Researcher: The target is a DUF6968 domain-containing protein from Leptospira, possibly just one domain of it, and the binder is a nanobody.

Target sequence: MIEKQFKLGTVIAERELFFQSKNKKQKIIVKIGKPKYLQKPDDCWYCPIQITGIGSQKIRAVYGVDSMQSLQLAIKMIIIDLSHFQKTQPGKLTWLGQERKVISKIFLVSNATL

Starting nanobody: QVQLQESGGGLVQPGGSLRLSCAASGTIFRLNMVGWYRQAPGKERELVASIFFSFFEIYAESVEGRFTISRDNVKNTLYLQMNSLKPEDTAMYYCRDVSKDSWGQGTQVTVSS

In silico complex, binder last:
């Protein structure tokens, strides 16, 4: 079985995080690439993502019905992956020098009055 | 690696119903996009219905209101419920994880009197 290979392409967003374990500080880079159209028969969009510093570091595609949804679901996948890593590894995930226990809060805006 | 196997095709009269199944060798709940596709003789494959994670479904215009895609995470099975079948629905039907560059054998649906 042959799996599709994806390129990150133009990076449209990225974030640097750190994972602090007992005796190590590990850099994590999250990158989101520009959504791309996937022609028929699939007729959908995909948003390439890459998370380095944990896991396989492979570029993955997150699919959506349009470019907007593919980006939204890409952020959801990043949250899922980072939350799983945080829950299964001893240590603290930090962003901007502070521990971030609820990953969705640093990727999503909720209850916004703006 | 998840492998998907189609079943449930057959011969049915116009106006009838049929439910296709897509059994997975592993968990389908984690697949970002899984879809049902069809190919009629002499035509290109087309997307019939797709599901994005467990919460968003979209349908081809020709089947909207008549077909329903669904997932059963306990049985690791994807379904396509086909109601009000028409002769133009006759085709080989495939379920596929969109991240794969391969197709299964498919299951034949034939709608005729």
């Amino acid at each position: 079985m042959i799996e599709k290979q994806f390129k990150l392409g133009t990076v449209i967003a990225e974030r640097e995080l750190f994972f602090q374990s007992k005796n190590k500080k590990q850099k994590i880079i999250v990158k989101i690439g520009k959504p791309k159209y996937l022609q028929k028969p699939d007729d959908c969009w995909y948003c390439p993502i890459q998370i380095t510093g944990i896991g396989s570091q492979k570029i993955r595609a997150v699919y959506g019905v349009d470019s907007m949804q593919s980006l939204q679901l890409a952020i959801k996948m990043i949250i899922i992956d980072l939350s799983h890593f945080q829950k299964t590894q001893p240590g603290k995930l930090t962003w901007l020098g502070q521990e971030r226990k609820v990953i969705s809060k640093i990727f999503l805006v909720s209850n916004a009055t703006l | 690696q998840v492998q998907l196997q189609e079943s449930g095709g057959g011969l049915v009269q116009p106006g009838g119903s049929l439910r296709l199944s897509c059994a997975a060798s592993g968990t389908i709940f984690r697949l970002n996009m899984v879809g049902w596709y069809r190919q009629a003789p002499g035509k290109e494959r087309e997307l019939v219905a797709s599901i994005f994670f467990s919460f968003f479904e979209i349908y081809a215009e020709s089947v909207e209101g008549r077909f329903t895609i669904s997932r059963d995470n306990v049985k690791n099975t994807l379904y396509l419920q086909m109601n009000s079948l028409k002769p133009e629905d006759t085709a080989m039907y495939y379920c596929r994880d969109v991240s794969k560059d391969s197709w299964g054998q498919g299951t034949q649906v034939t709608v005729s009197s």

Where does it sit?

Modeller: All structures and binding outcomes here are computed by a prediction model, not measured. Numbering is sequential along each chain, not an antibody scheme. The binder's CDR2 covers a hydrophobic patch formed by target strand residues Y63 and G64, loop residue V65 and helix residues L73 and M77. CDR3 makes backbone hydrogen bonds to the target's I2 and K4, while binder Y37 and R96 hold target D42.

Researcher: Does the F53→L + F56→L mutant bind more tightly than the starting design, our first parent?

Modeller: No, the prediction is less tightly. In the parent's CDR2, F53 rests on target L73 and M77, and F56 on V65. Leucines may cover less of that surface, but the mutant has no reliable placement, and neither mutation can be singled out.

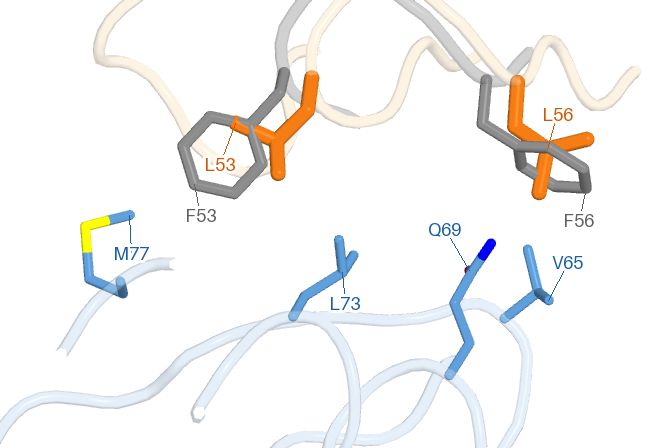
F53→L + F56→L near target V65, Q69, L73 and M77, with old side chains gray, new ones orange and target residues blue. In every panel, a dashed line is a polar contact in that particular model; only those that persist from model to model count as bonds in the text.

Researcher: Which way does affinity move with N32→V + D101→T?

Modeller: Downward, in the prediction. N32 in CDR1 touches target V62 and Y63 and hydrogen-bonds to the Y63 backbone. D101 in CDR3 pairs with the I2 backbone and touches K4. The mutant's position is uncertain; losing either the amide or the negative charge might matter.

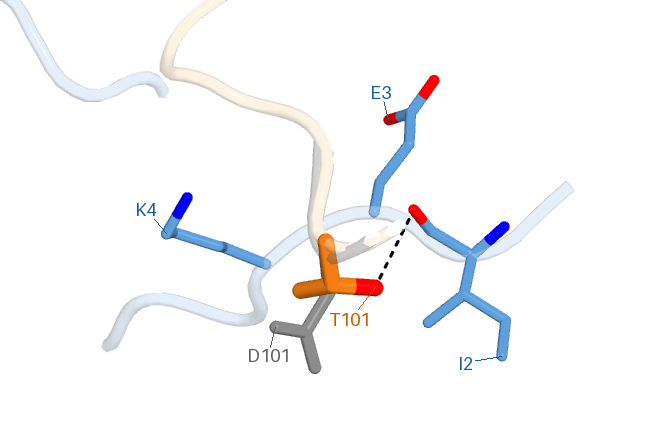
D101→T near target I2, E3 and K4.

Researcher: Is S99→L worth synthesizing for tighter binding?

Modeller: No, it is expected to bind worse. S99 in CDR3 bonds to target K4 backbone to backbone, which leucine could also do. Its bulk may disturb the loop, but no dependable pose shows that.

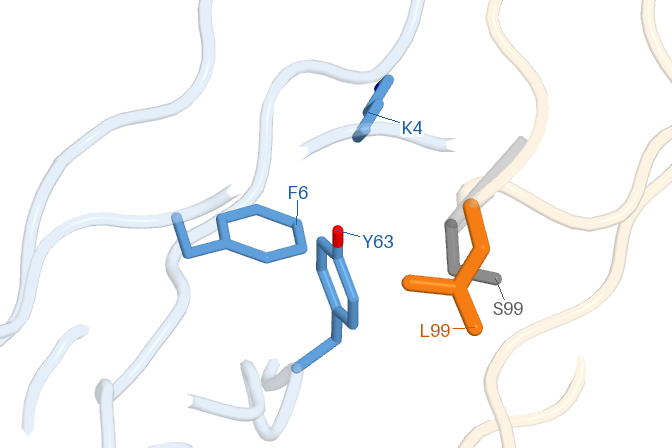
S99→L near target K4, F6 and Y63.

Researcher: Does F56→Y hold the target more firmly?

Modeller: No, about as firmly in the model. The ring trades target V65 for L73, apparently swapping one hydrophobic contact for another. The parent stays.

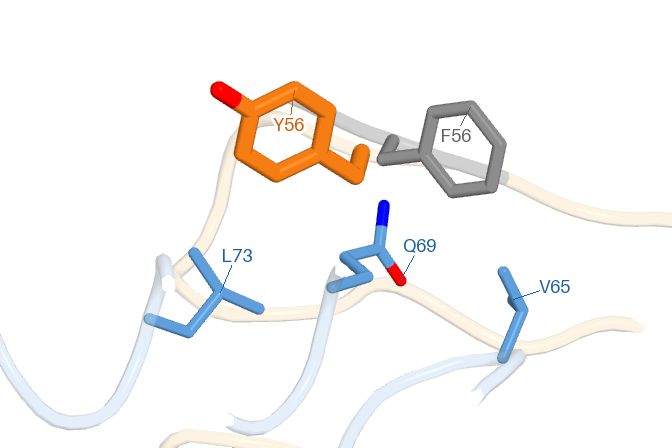
F56→Y near target V65, Q69 and L73.

Researcher: Does F55→D bind more tightly?

Modeller: No, about as tightly, as predicted. F55 in CDR2 lies against target L73, whereas aspartate finds no lasting partner. Binder N32 also loses its contacts, but S54 reaches L73 and S99 reaches Y63, perhaps compensating. We keep the parent.

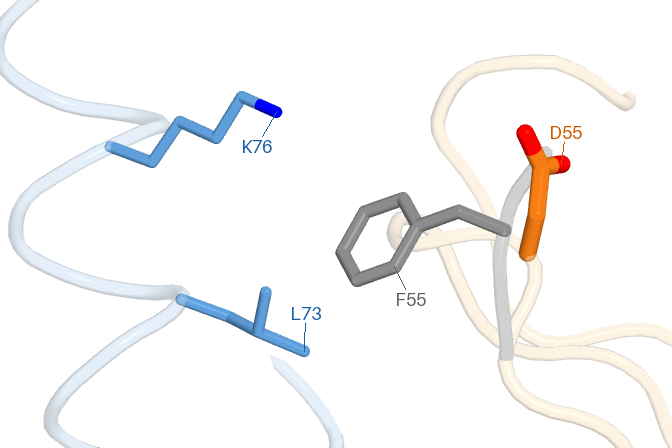
F55→D near target L73 and K76.

Researcher: Where does affinity go with F52→S?

Modeller: Predicted affinity falls sharply. F52 in CDR2 spans target Y63, G64 and V65, and the mutant cannot be placed with confidence. Small, polar serine probably leaves that patch poorly covered.

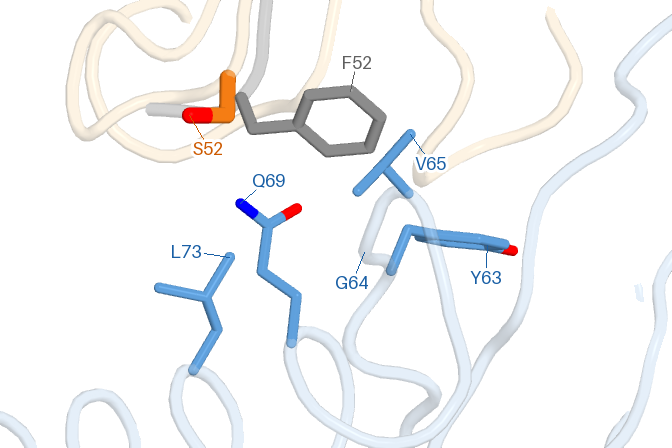
F52→S laid onto the parent's pose, near target Y63, G64, V65, Q69 and L73.

Researcher: Would F52→L be worth making?

Modeller: No, it is predicted to bind worse, though the drop is smaller than with serine. No trustworthy pose replaces the ring's contacts with target Y63 through V65. Hydrophobicity alone seems insufficient here.

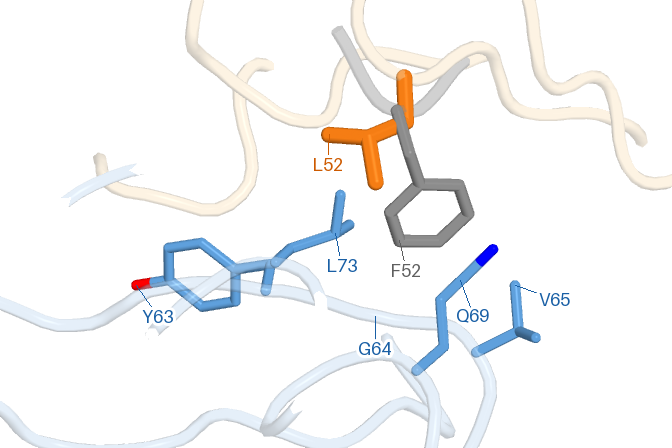
F52→L near target Y63, G64, V65, Q69 and L73.

Researcher: Is the target held more firmly with F56→L + V98→Y?

Modeller: No, far less firmly in the model. F56 normally covers target V65, while V98 in CDR3 sits against D42 and Y63 and hydrogen-bonds to K4 through the backbone. Tyrosine might crowd that space, but the pose is uncertain and the mutations are not separated.

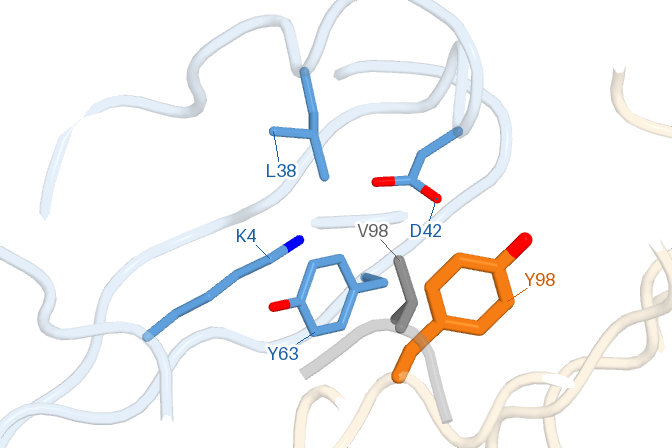
V98→Y laid onto the parent's pose, near target K4, L38, D42 and Y63.

Researcher: Does F52→I bind more tightly?

Modeller: No, predicted binding is about level, so the parent stays. Isoleucine keeps only target G64 of the ring's partners, and binder K100 leaves M1. The contacts don't explain why it outdoes leucine; branching at the beta carbon may suit the local backbone.

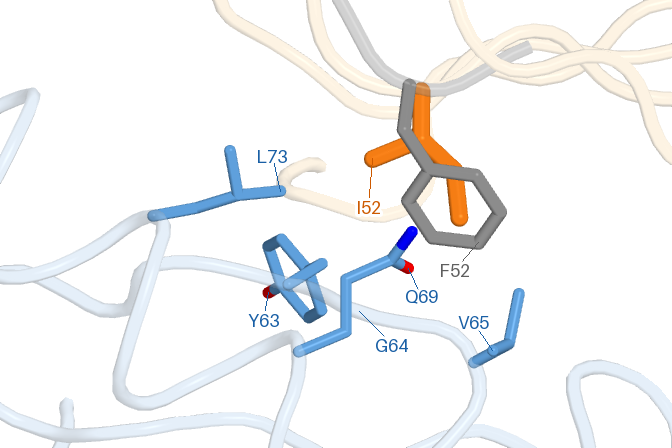
F52→I near target Y63, G64, V65, Q69 and L73.

Researcher: Which direction does F52→Y take affinity?

Modeller: Nowhere much, by prediction. Tyrosine retains target Y63, G64 and V65 and adds L73. Binder S99 gains Y63 while M33 loses C44. The hydroxyl seems tolerated without benefit, and we don't keep it.

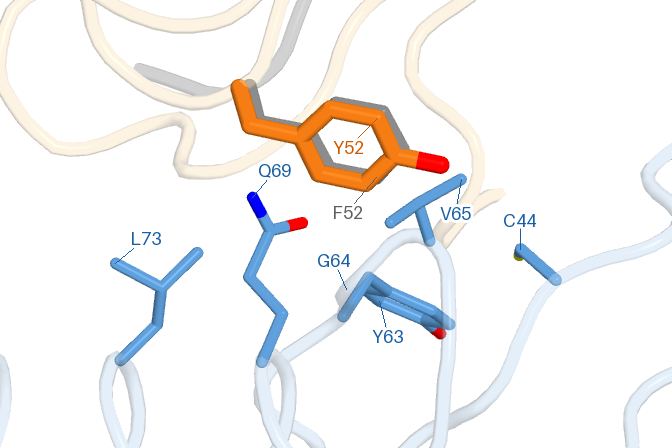
F52→Y near target C44, Y63, G64, V65, Q69 and L73.

Researcher: Is I58→R + D101→E worth synthesizing?

Modeller: Yes, likely: it is predicted to bind better and becomes the parent. I58 in CDR2 only touches target V65. Arginine keeps that contact and hydrogen-bonds to the backbone of D42 and D43, an acidic stretch suited to its charge. E101 preserves aspartate's contacts with I2 and K4. The new bonds suggest arginine helps, but neither mutation is isolated.

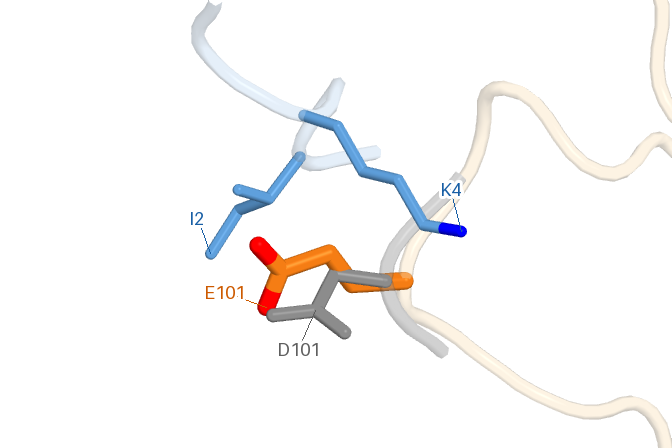
D101→E near target I2 and K4.

Researcher: Does F52→T leave the target more firmly bound than this parent does?

Modeller: Yes, more firmly in the prediction, and it is carried forward. Threonine gives up the ring's contacts, here target C44, Y63, G64 and V65, and touches L73. Binder N32 lets go of V62 and Y63, but L31 gains M77, M33 gains G64 and F53 gains K76. A compact, beta-branched residue may let the loops settle against the helix.

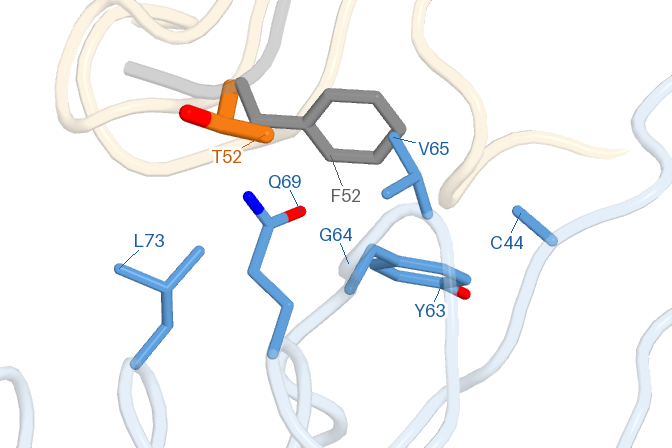
F52→T near target C44, Y63, G64, V65, Q69 and L73.

Researcher: Does R58→K + S102→L bind more tightly?

Modeller: No, less tightly in the model. Lysine keeps what arginine has in this parent: a salt bridge and backbone hydrogen bond to target D43, plus contact with V65. Position 102 in CDR3 only grazes M1 either way. The contacts don't account for the drop.

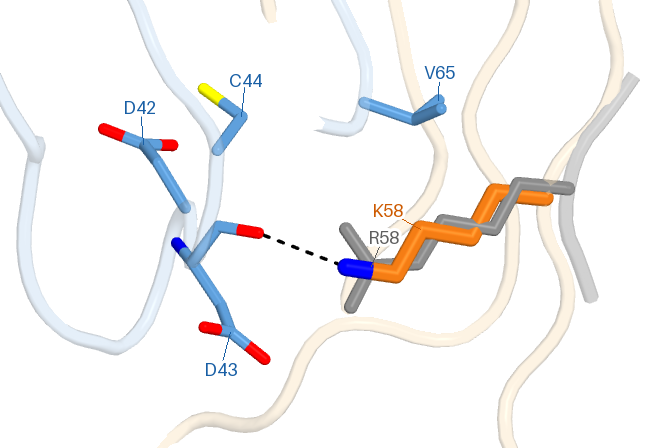
R58→K near target D42, D43, C44 and V65.

Researcher: How does affinity move with F53→L alone?

Modeller: Downward, computationally. F53 now contacts target V62, L73, K76 and M77. Leucine loses V62, and binder S54 loses its hydrogen bond to K76. The broader ring seems to bridge strand and helix better.

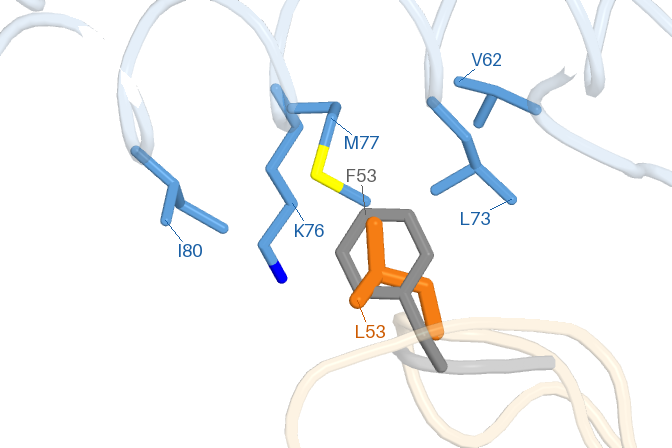
F53→L near target V62, L73, K76, M77 and I80.

Researcher: Is L31→Y worth making?

Modeller: Yes, it is expected to bind better, and it becomes the parent. L31 in CDR1 touches target M77; tyrosine reaches I80 too, plausibly burying more of the hydrophobic helix face. Binder V2 also picks up M1.

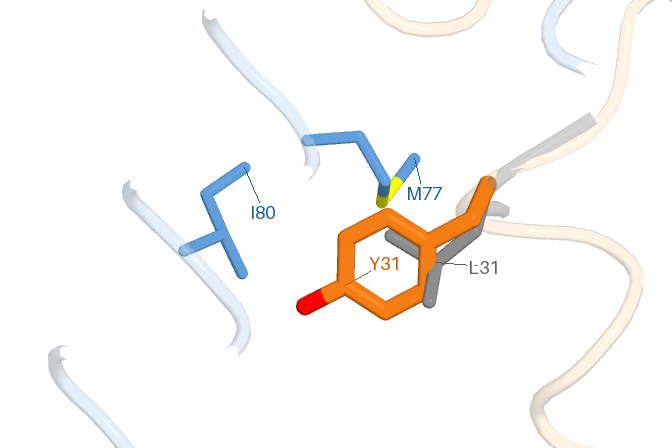
L31→Y near target M77 and I80.

Researcher: Does T52→F hold the target more firmly?

Modeller: No, less firmly as modelled. The ring exchanges target L73 for C44, Y63, G64 and V65. Binder F55 gains L73 and R58 bonds to the D42 backbone, but the R58 salt bridge to D43, the S54 bond to K76 and V2's contact with M1 disappear. Local packing seems to come at the expense of interactions elsewhere.

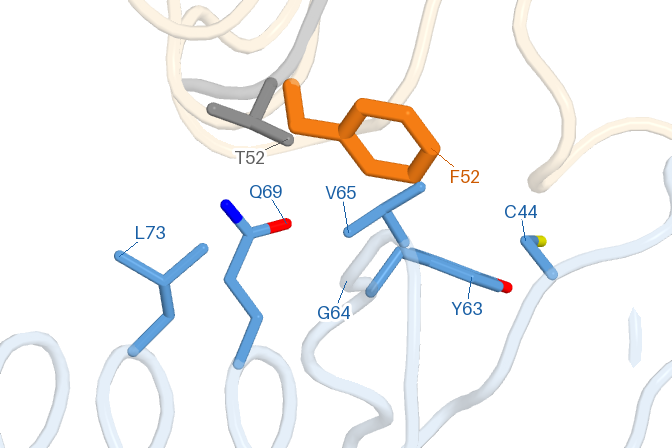
T52→F near target C44, Y63, G64, V65, Q69 and L73.

Researcher: Which design is best overall?

Modeller: The one carrying L31→Y + F52→T + I58→R + D101→E. Its predicted binding is far better than the start's, with moderate confidence in the interface.

Final sequence: QVQLQESGGGLVQPGGSLRLSCAASGTIFRYNMVGWYRQAPGKERELVASITFSFFERYAESVEGRFTISRDNVKNTLYLQMNSLKPEDTAMYYCRDVSKESWGQGTQVTVSS

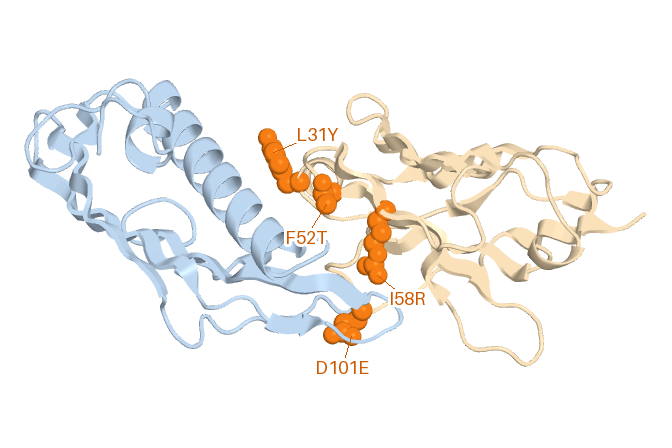
The whole final complex, target pale blue and binder pale orange, with side chains that differ from the start as orange spheres.

Researcher: So what does this target want from a binder?

Modeller: The predictions favor aromatic cover for its helix, with binder Y31 on M77 and I80, and F53 stretching from V62 to I80. Beside them, they favor compact threonine at 52, S54 bonding to K76, and phenylalanine or tyrosine at 56. The target's acidic D42 and D43 are met by binder Y37, R96 and R58, the last adopted together with E101. In CDR3, V98 and E101 supply backbone bonds to target K4 and I2.

The predictions argue against serine or leucine at 52, restoring phenylalanine there, and leucine at 53 or 99. They also disfavor F56→L + V98→Y, N32→V + D101→T and R58→K + S102→L, though only as pairs.